# Designing a minibinder for an OmpA-like domain-containing protein from the FCB group

Target: MMRRWGLVCLMSIAAIPVSAQFAPPRVVGVINQPNSGDRSQAMLDDRRYLIDRGVETSIFRGDILNVYRERRLSRRMPEPLRLFIGTMTITDSQRGSSVGVFTPHEPMMSQAVIKLKTALKNDLVVPRLILDSGVLFDAGQFALNPRAQAEFAKVAEFVQMFSPAKLVIEGHTDSDGEDMSNLRLSEQRAGEIRKYLINNYVFISAGMIEARGFGESRPLVPNDSRENKALNRRIEVIIWE

Starting binder: SRKERYFGEFKQFIREAAETNGLSVAKVLEYSREAIDAGNEFFADVLGDDDDPIDPDELLASAA

Here is the predicted structure of the unmutated complex.
């Protein structure tokens, strides 16, 4: 049974389009080809990738974005899987495009089926907001620090910019401590943030936001200094859809 | 051992794919069944491996 009054309401508000038209940024090509066809790993490390989105999606010079490759393992899958293959460090950004340098995620990119450790055309380059875990939580704790409220205002603004259908909150640690303890802590931290966002922002519903922990398995930078470890202790708010 | 290493890397792939996409390991493994069967055929037919094929259901039980 159709609810005809709903159609009349839509006609009455016809001037307001639905803004959920987020399409994740994608790699469209390489803009600096190696001279003389040199295919060495060093030449692959210097490649610059053109991305089909820029400042209009909060992609700015110096940003480090997640890169995913879509892969459909079976025709029965309703959507392809996103394989985390590395990060893109943005060197230039403007309206409508950006340029980045790719850093491979070695656990995924070292598998035998991967011929080259590069980004490819149509790989996803996904916007994210990075929050310092040291501001949000006390060491080793997953209860939110009262000071975290200011950071969540930034999250709310970021989410509203994209009007996403799906968000992912990822927890990450540095390499100090035991792997399984870091995994559990990161999962708990992401979960607390998910709960907070749902409870405090009406435009964030339980159905649109997921929380995941990765422990120390996905460092943003090498765990080789105190400063780098602090960068790895983070929460990522990812615009998924 | 080459077969064991190959399927060991496959377990790691399934775990990472499941985590990244918010799916259970069992679900990703289910989608991967064709790839597992192809791997078993490769070891038997191309590499001459006489060992028992890897059972997708046993791999599912061990991948948790």

All structures and outcomes here are computed, and none has been confirmed by experiment.

## 1. E19R + A64R

How does mutating the binder with E19R + A64R compare with the starting sequence, our first reference?

Prediction: A gain, so this variant becomes the reference. The starting binder has no reliable placement on the target. Now R19, in binder helix 1, lies against target L183 and F214, forms a salt bridge with E187 and hydrogen-bonds to the G213 backbone. Binder R64 makes no lasting contact, so R19 is the likelier cause, though neither mutation is tested alone.

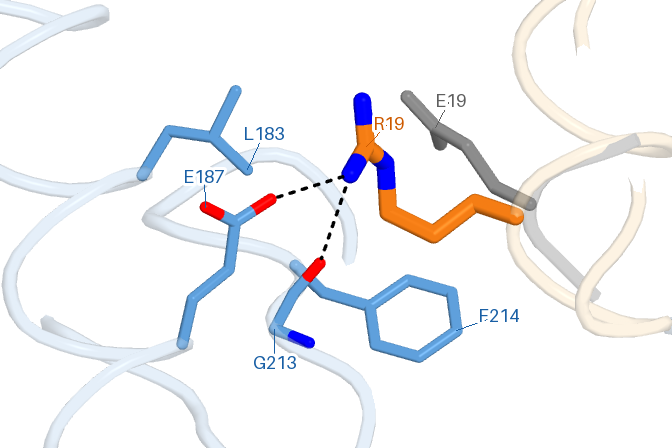
E19R beside target L183, E187, G213 and F214, with the old side chain gray, the new one orange and target residues blue. In every panel, a dashed line is a polar contact in that particular model; the description keeps to bonds found in a majority of the models.

## 2. E9D + Q12L

What does E9D + Q12L do in helix 1?

Prediction: Essentially no change, and the reference stays. Both original residues only graze the target. Binder D9 makes a backbone hydrogen bond with target Q111, and L12 rests on target P107, but these contacts bring no evident benefit.

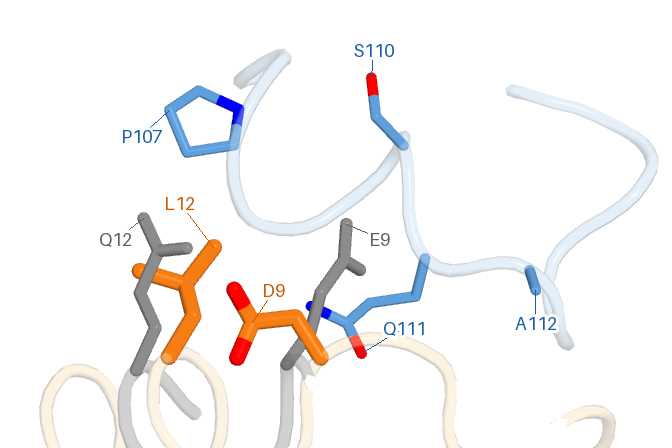
E9D + Q12L with target P107, S110, Q111 and A112.

## 3. E9Y + F13Y + N21D

How does the binder fare with E9Y + F13Y + N21D?

Prediction: A large loss, with no dependable binding pose. In the reference, binder F13 sits against target L73, L83, M108 and Q111, a mostly greasy patch that may not suit a tyrosine hydroxyl. Binder N21 contacts target L81 and R82 and hydrogen-bonds to the R82 backbone, where aspartate lacks an amide to donate. Peripheral E9 changes too, so the cause is unresolved.

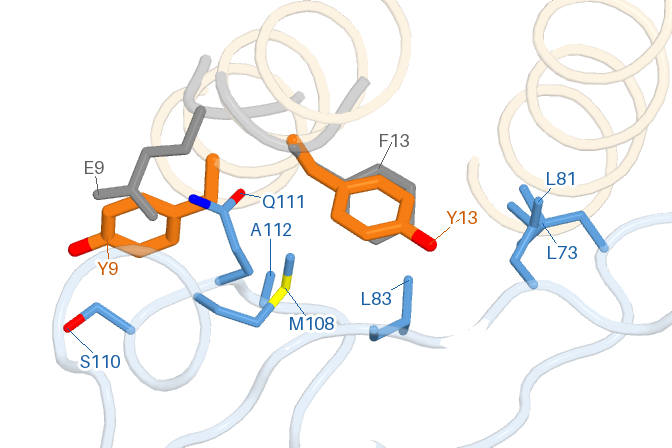
F13Y and E9Y, overlaid on the reference pose, near target L73, L83, M108 and Q111.

## 4. N21E + Y31W

What follows from N21E + Y31W?

Prediction: The predicted loss is large, and the binder's placement becomes uncertain. Glutamate, like aspartate, cannot donate a side-chain hydrogen bond to target R82. In binder helix 2, tryptophan may also fit poorly where Y31 meets target S74 and M77.

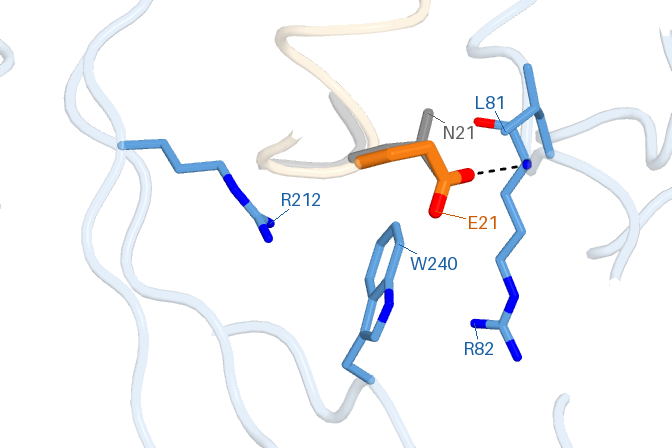
N21E with target L81, R82, R212 and W240.

## 5. E16N + N21E

What if the mutations are E16N + N21E?

Prediction: A large loss, with no settled pose. Besides replacing binder N21, this variant removes the charge of E16, which forms a salt bridge with target R218, hydrogen-bonds to H105 and touches M108. Either mutation could contribute.

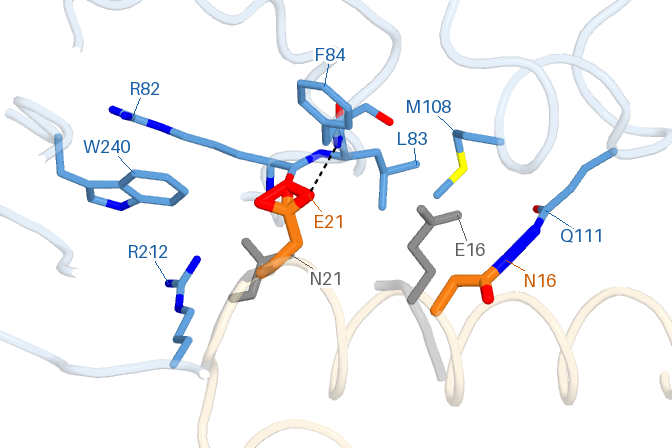
N21E + E16N near target R82, M108 and R212.

## 6. N21K + E34Q

How does N21K + E34Q compare?

Prediction: It brings a large loss and no credible pose. Lysine can donate hydrogen bonds, but it is longer than asparagine and brings positive charge near target R82. E34Q more gently alters a binder residue resting on target S74.

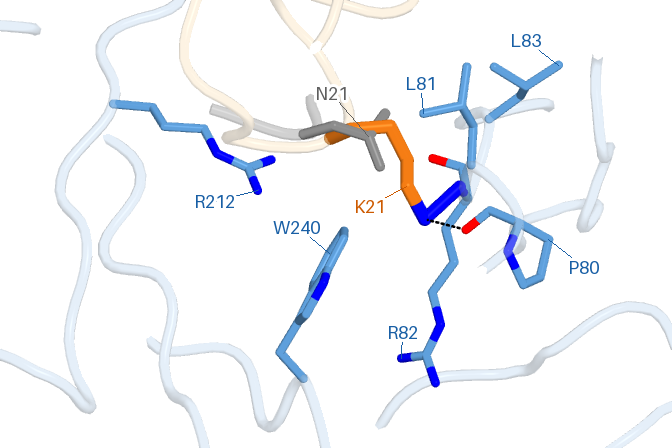
N21K among target L81, R82, R212 and W240.

## 7. N21W + V28I + E34T

What is the effect of N21W + V28I + E34T?

Prediction: A large loss, leaving the pose undetermined. Tryptophan may be too bulky for the place binder N21 occupies at target L81 and R82. The helix 2 mutations cloud that reading, since binder V28 brushes target L73 and L81, and E34 contacts S74.

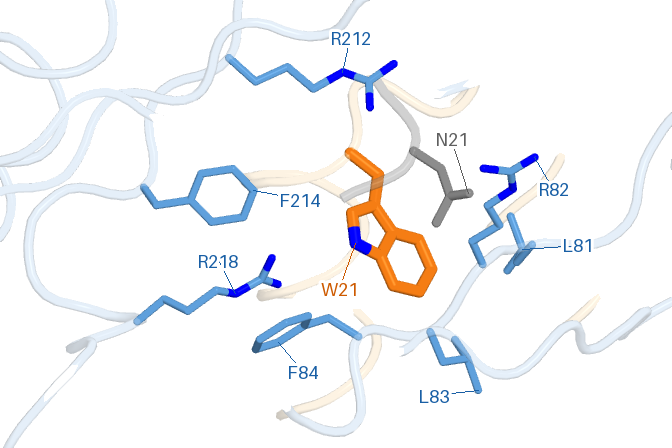
N21W, overlaid on the reference pose, near target L81, R82 and R212.

## 8. E9N + R19V + N21K

Where does E9N + R19V + N21K leave the design?

Prediction: At a large loss, without a reliable pose. Binder N21 is again replaced, and short valine cannot reproduce the polar contacts of R19 with target E187 and G213. Binder E9 has little contact to lose.

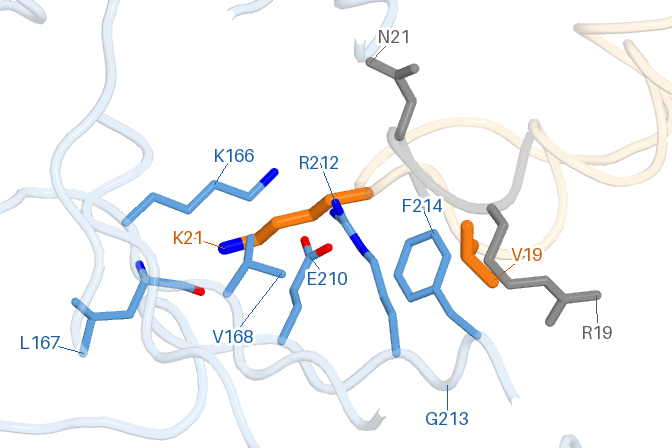
R19V and N21K, overlaid on the reference pose, near target R212, G213 and F214.

## 9. R19H + T20N

What happens with R19H + T20N?

Prediction: A loss, and the pose is no longer clear. Histidine lacks the reach of binder R19. Binder T20 leans on target Y68, hydrogen-bonds to R218 and makes a backbone hydrogen bond with R212. Asparagine, lacking threonine's branch and methyl group, may fit there less well.

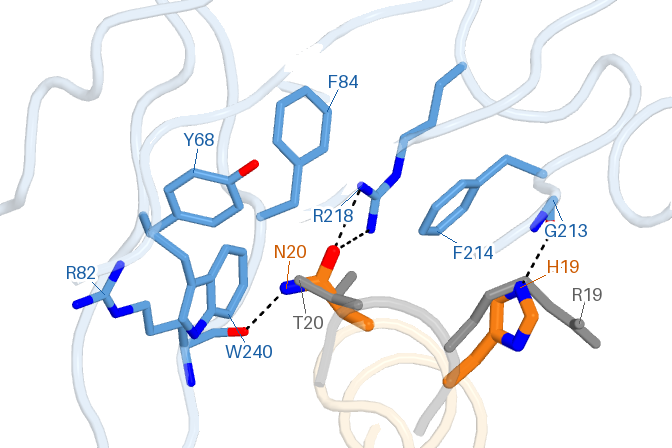
R19H + T20N with target Y68, G213, F214 and R218.

## 10. R19M + L23I

How does R19M + L23I perform?

Prediction: About level with the reference, which stays. Binder M19 keeps the contact with target F214 but gives up L183, E187 and G213. This suggests that a long, flexible side chain on F214 can suffice without the salt bridge. Binder I23, like L23, only skims target L81.

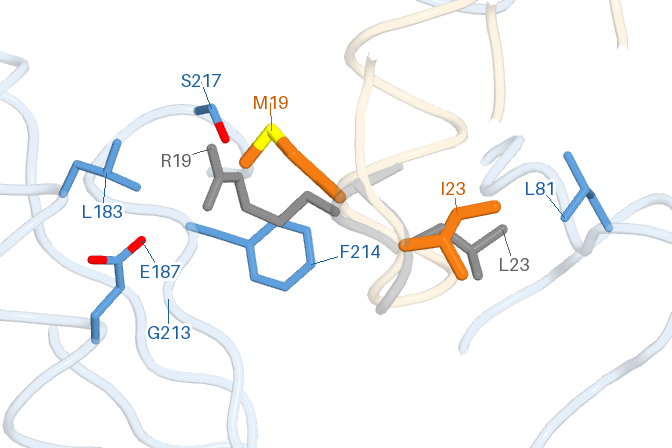
R19M + L23I with target L81, L183, E187 and F214.

## 11. E16R + N21H

What does E16R + N21H yield?

Prediction: A large loss, with the binder's position in doubt. Binder R16 could repel target R218, the former partner of E16. Histidine also replaces the small amide that binder N21 presents to target R82, so repulsion need not be the cause.

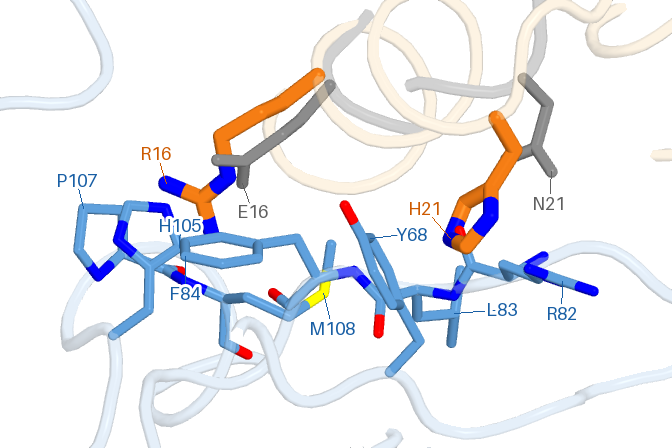
E16R + N21H, overlaid on the reference pose, near target R82, H105 and M108.

## 12. E16D + L23A + E34R

What comes of E16D + L23A + E34R?

Prediction: A large loss, with no trustworthy pose. Binder D16 keeps its negative charge, and A23 trims a marginal contact with target L81. E34R reverses a charge beside target S74, close to R76. Repulsion there is plausible, but untested on its own.

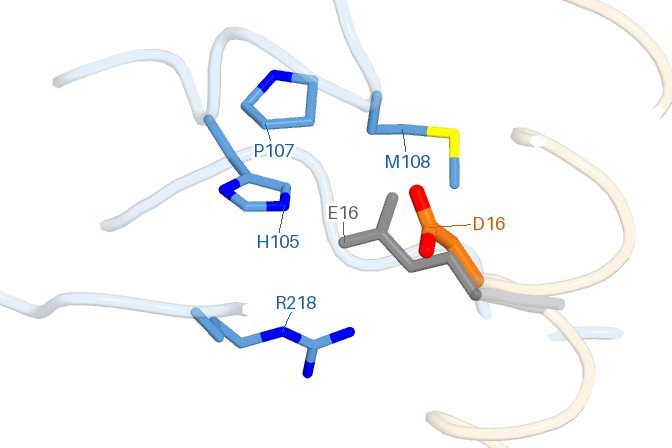
E16D, overlaid on the reference pose, with target H105, P107, M108 and R218.

## 13. E9R + R15E + E16D

How does helix 1 respond to E9R + R15E + E16D?

Prediction: With a gain, and all three mutations enter the reference. Binder D16 keeps target M108 and the R218 salt bridge but loses H105. Binder R9 remains peripheral, and position 15 still has no steady partner. Elsewhere, binder T20 picks up target W240, while Y6 leaves V113. These shifts do not clearly explain the gain, but they show that D16 can be tolerated.

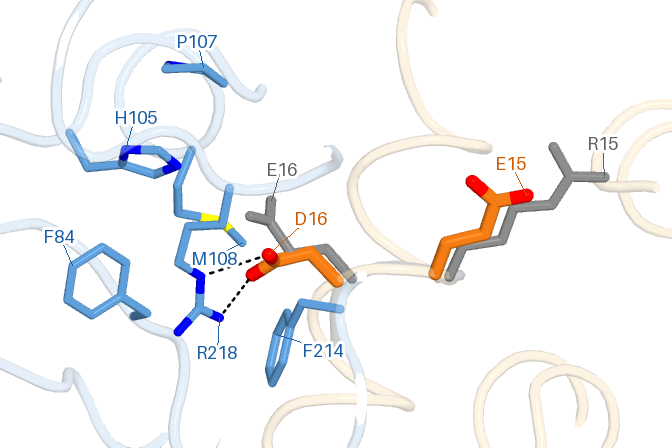
E16D and R15E near target H105, M108 and R218.

## 14. D16L + N40D

What is the result of D16L + N40D?

Prediction: A large gain, making this variant the reference. Binder L16 trades the salt bridge for packing against target M108, F214, S217 and R218, a surface whose nonpolar parts plausibly suit leucine. Binder D40, in a loop, now just reaches target R72. Binder F42 gains target R71, L83 and V113, while T20 loses its hydrogen bond to R218. Neither mutation can take sole credit.

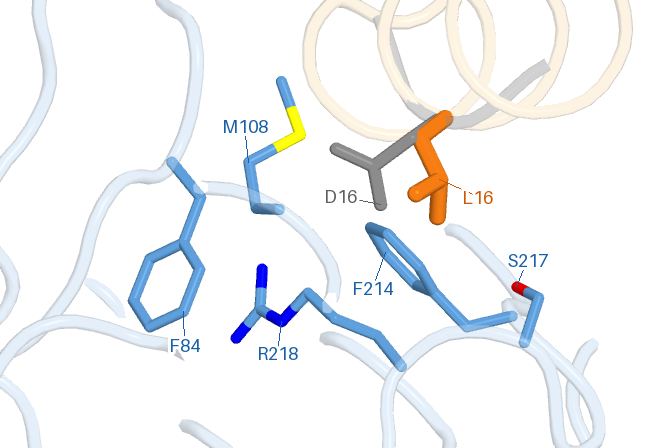
D16L with target F84, M108, F214, S217 and R218.

## 15. R19E + F42Y

What difference does R19E + F42Y make?

Prediction: A loss, so the reference stays. Binder E19 retains target F214 but loses L183 and the hydrogen bond R19 now makes to S217. In helix 3, Y42 keeps target V113 and adds A112 but leaves R71, L73 and L83, perhaps because its hydroxyl suits the leucines poorly. Binder L16 also loses target F214 and S217.

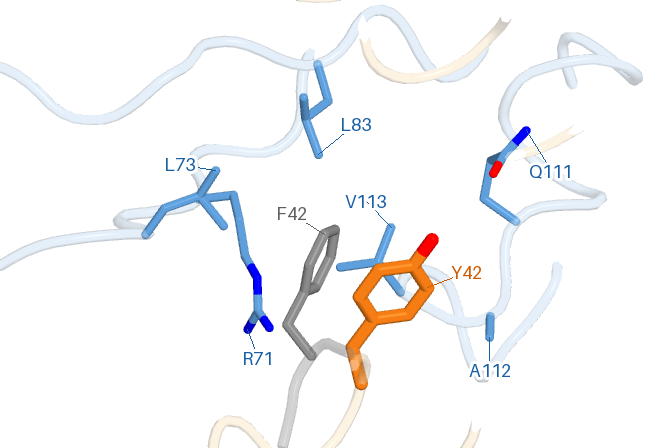
F42Y with target R71, L73, L83 and V113.

## 16. L16D + V46L

How does L16D + V46L measure up?

Prediction: No appreciable change, and the reference is kept. Binder D16 restores the salt bridge with target R218 while losing F214 and S217, and T20 regains its hydrogen bond to R218. Binder L46 loses the contacts V46 makes with target A112 and V113. Polar bonds may offset the lost packing, so leucine at 16 does not appear essential.

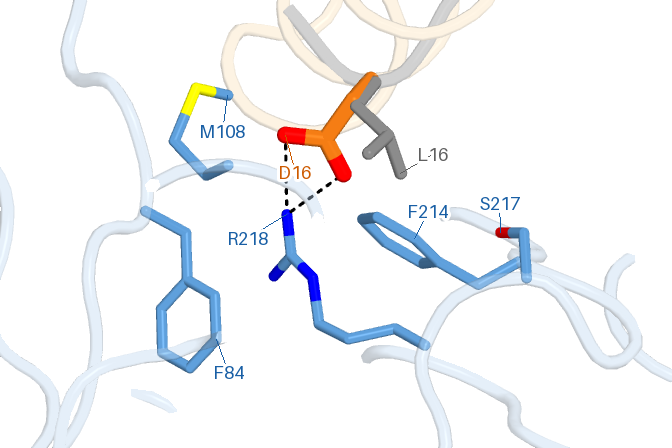
L16D with target M108, F214, S217 and R218.

## 17. G8A + V46L

What does G8A + V46L do?

Prediction: The outcome is much the same, and neither mutation is kept. Binder position 8 has no steady target contact before or after. Binder L46 still reaches target V113, and although both it and Y6 lose A112, this seems to cost little.

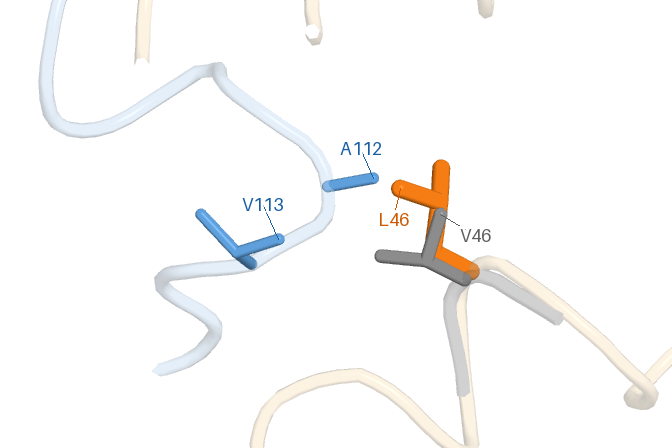
V46L with target A112 and V113.

## What the target wants

Variant 14 is the best overall, with a confidently modelled interface and a large predicted gain over the start. It carries E9R + R15E + E16L + E19R + N40D + A64R.

Final binder: SRKERYFGRFKQFIELAARTNGLSVAKVLEYSREAIDAGDEFFADVLGDDDDPIDPDELLASAR

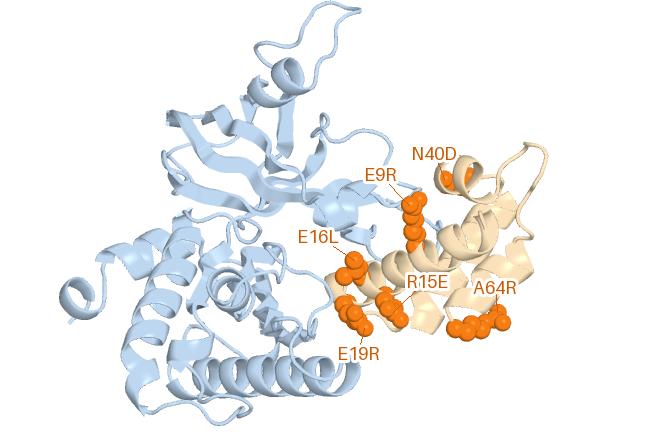
The final complex, with the target pale blue, the binder pale orange and side chains that differ from the start as orange spheres.

The predictions favor keeping binder N21, whose small amide suits the backbone of target R82. Every variant replacing it suffers a large loss, although each carries other mutations. They also favor phenylalanines at binder positions 13 and 42, against target L83 and V113; variants with tyrosine at either fare worse.

Near target F214 and R218, the predictions accept leucine or aspartate at binder position 16. They favor a long side chain at 19, arginine or possibly methionine, over glutamate, valine or histidine. Binder T20 is worth keeping against target Y68.

In the final model, binder Y31, A35 and F43 cover target L73. Binder E30 and E34 form salt bridges with target R76, and D45 forms one with K115, which argues against positive charges at those binder positions. Positions 8, 9, 12 and 46 appear more forgiving.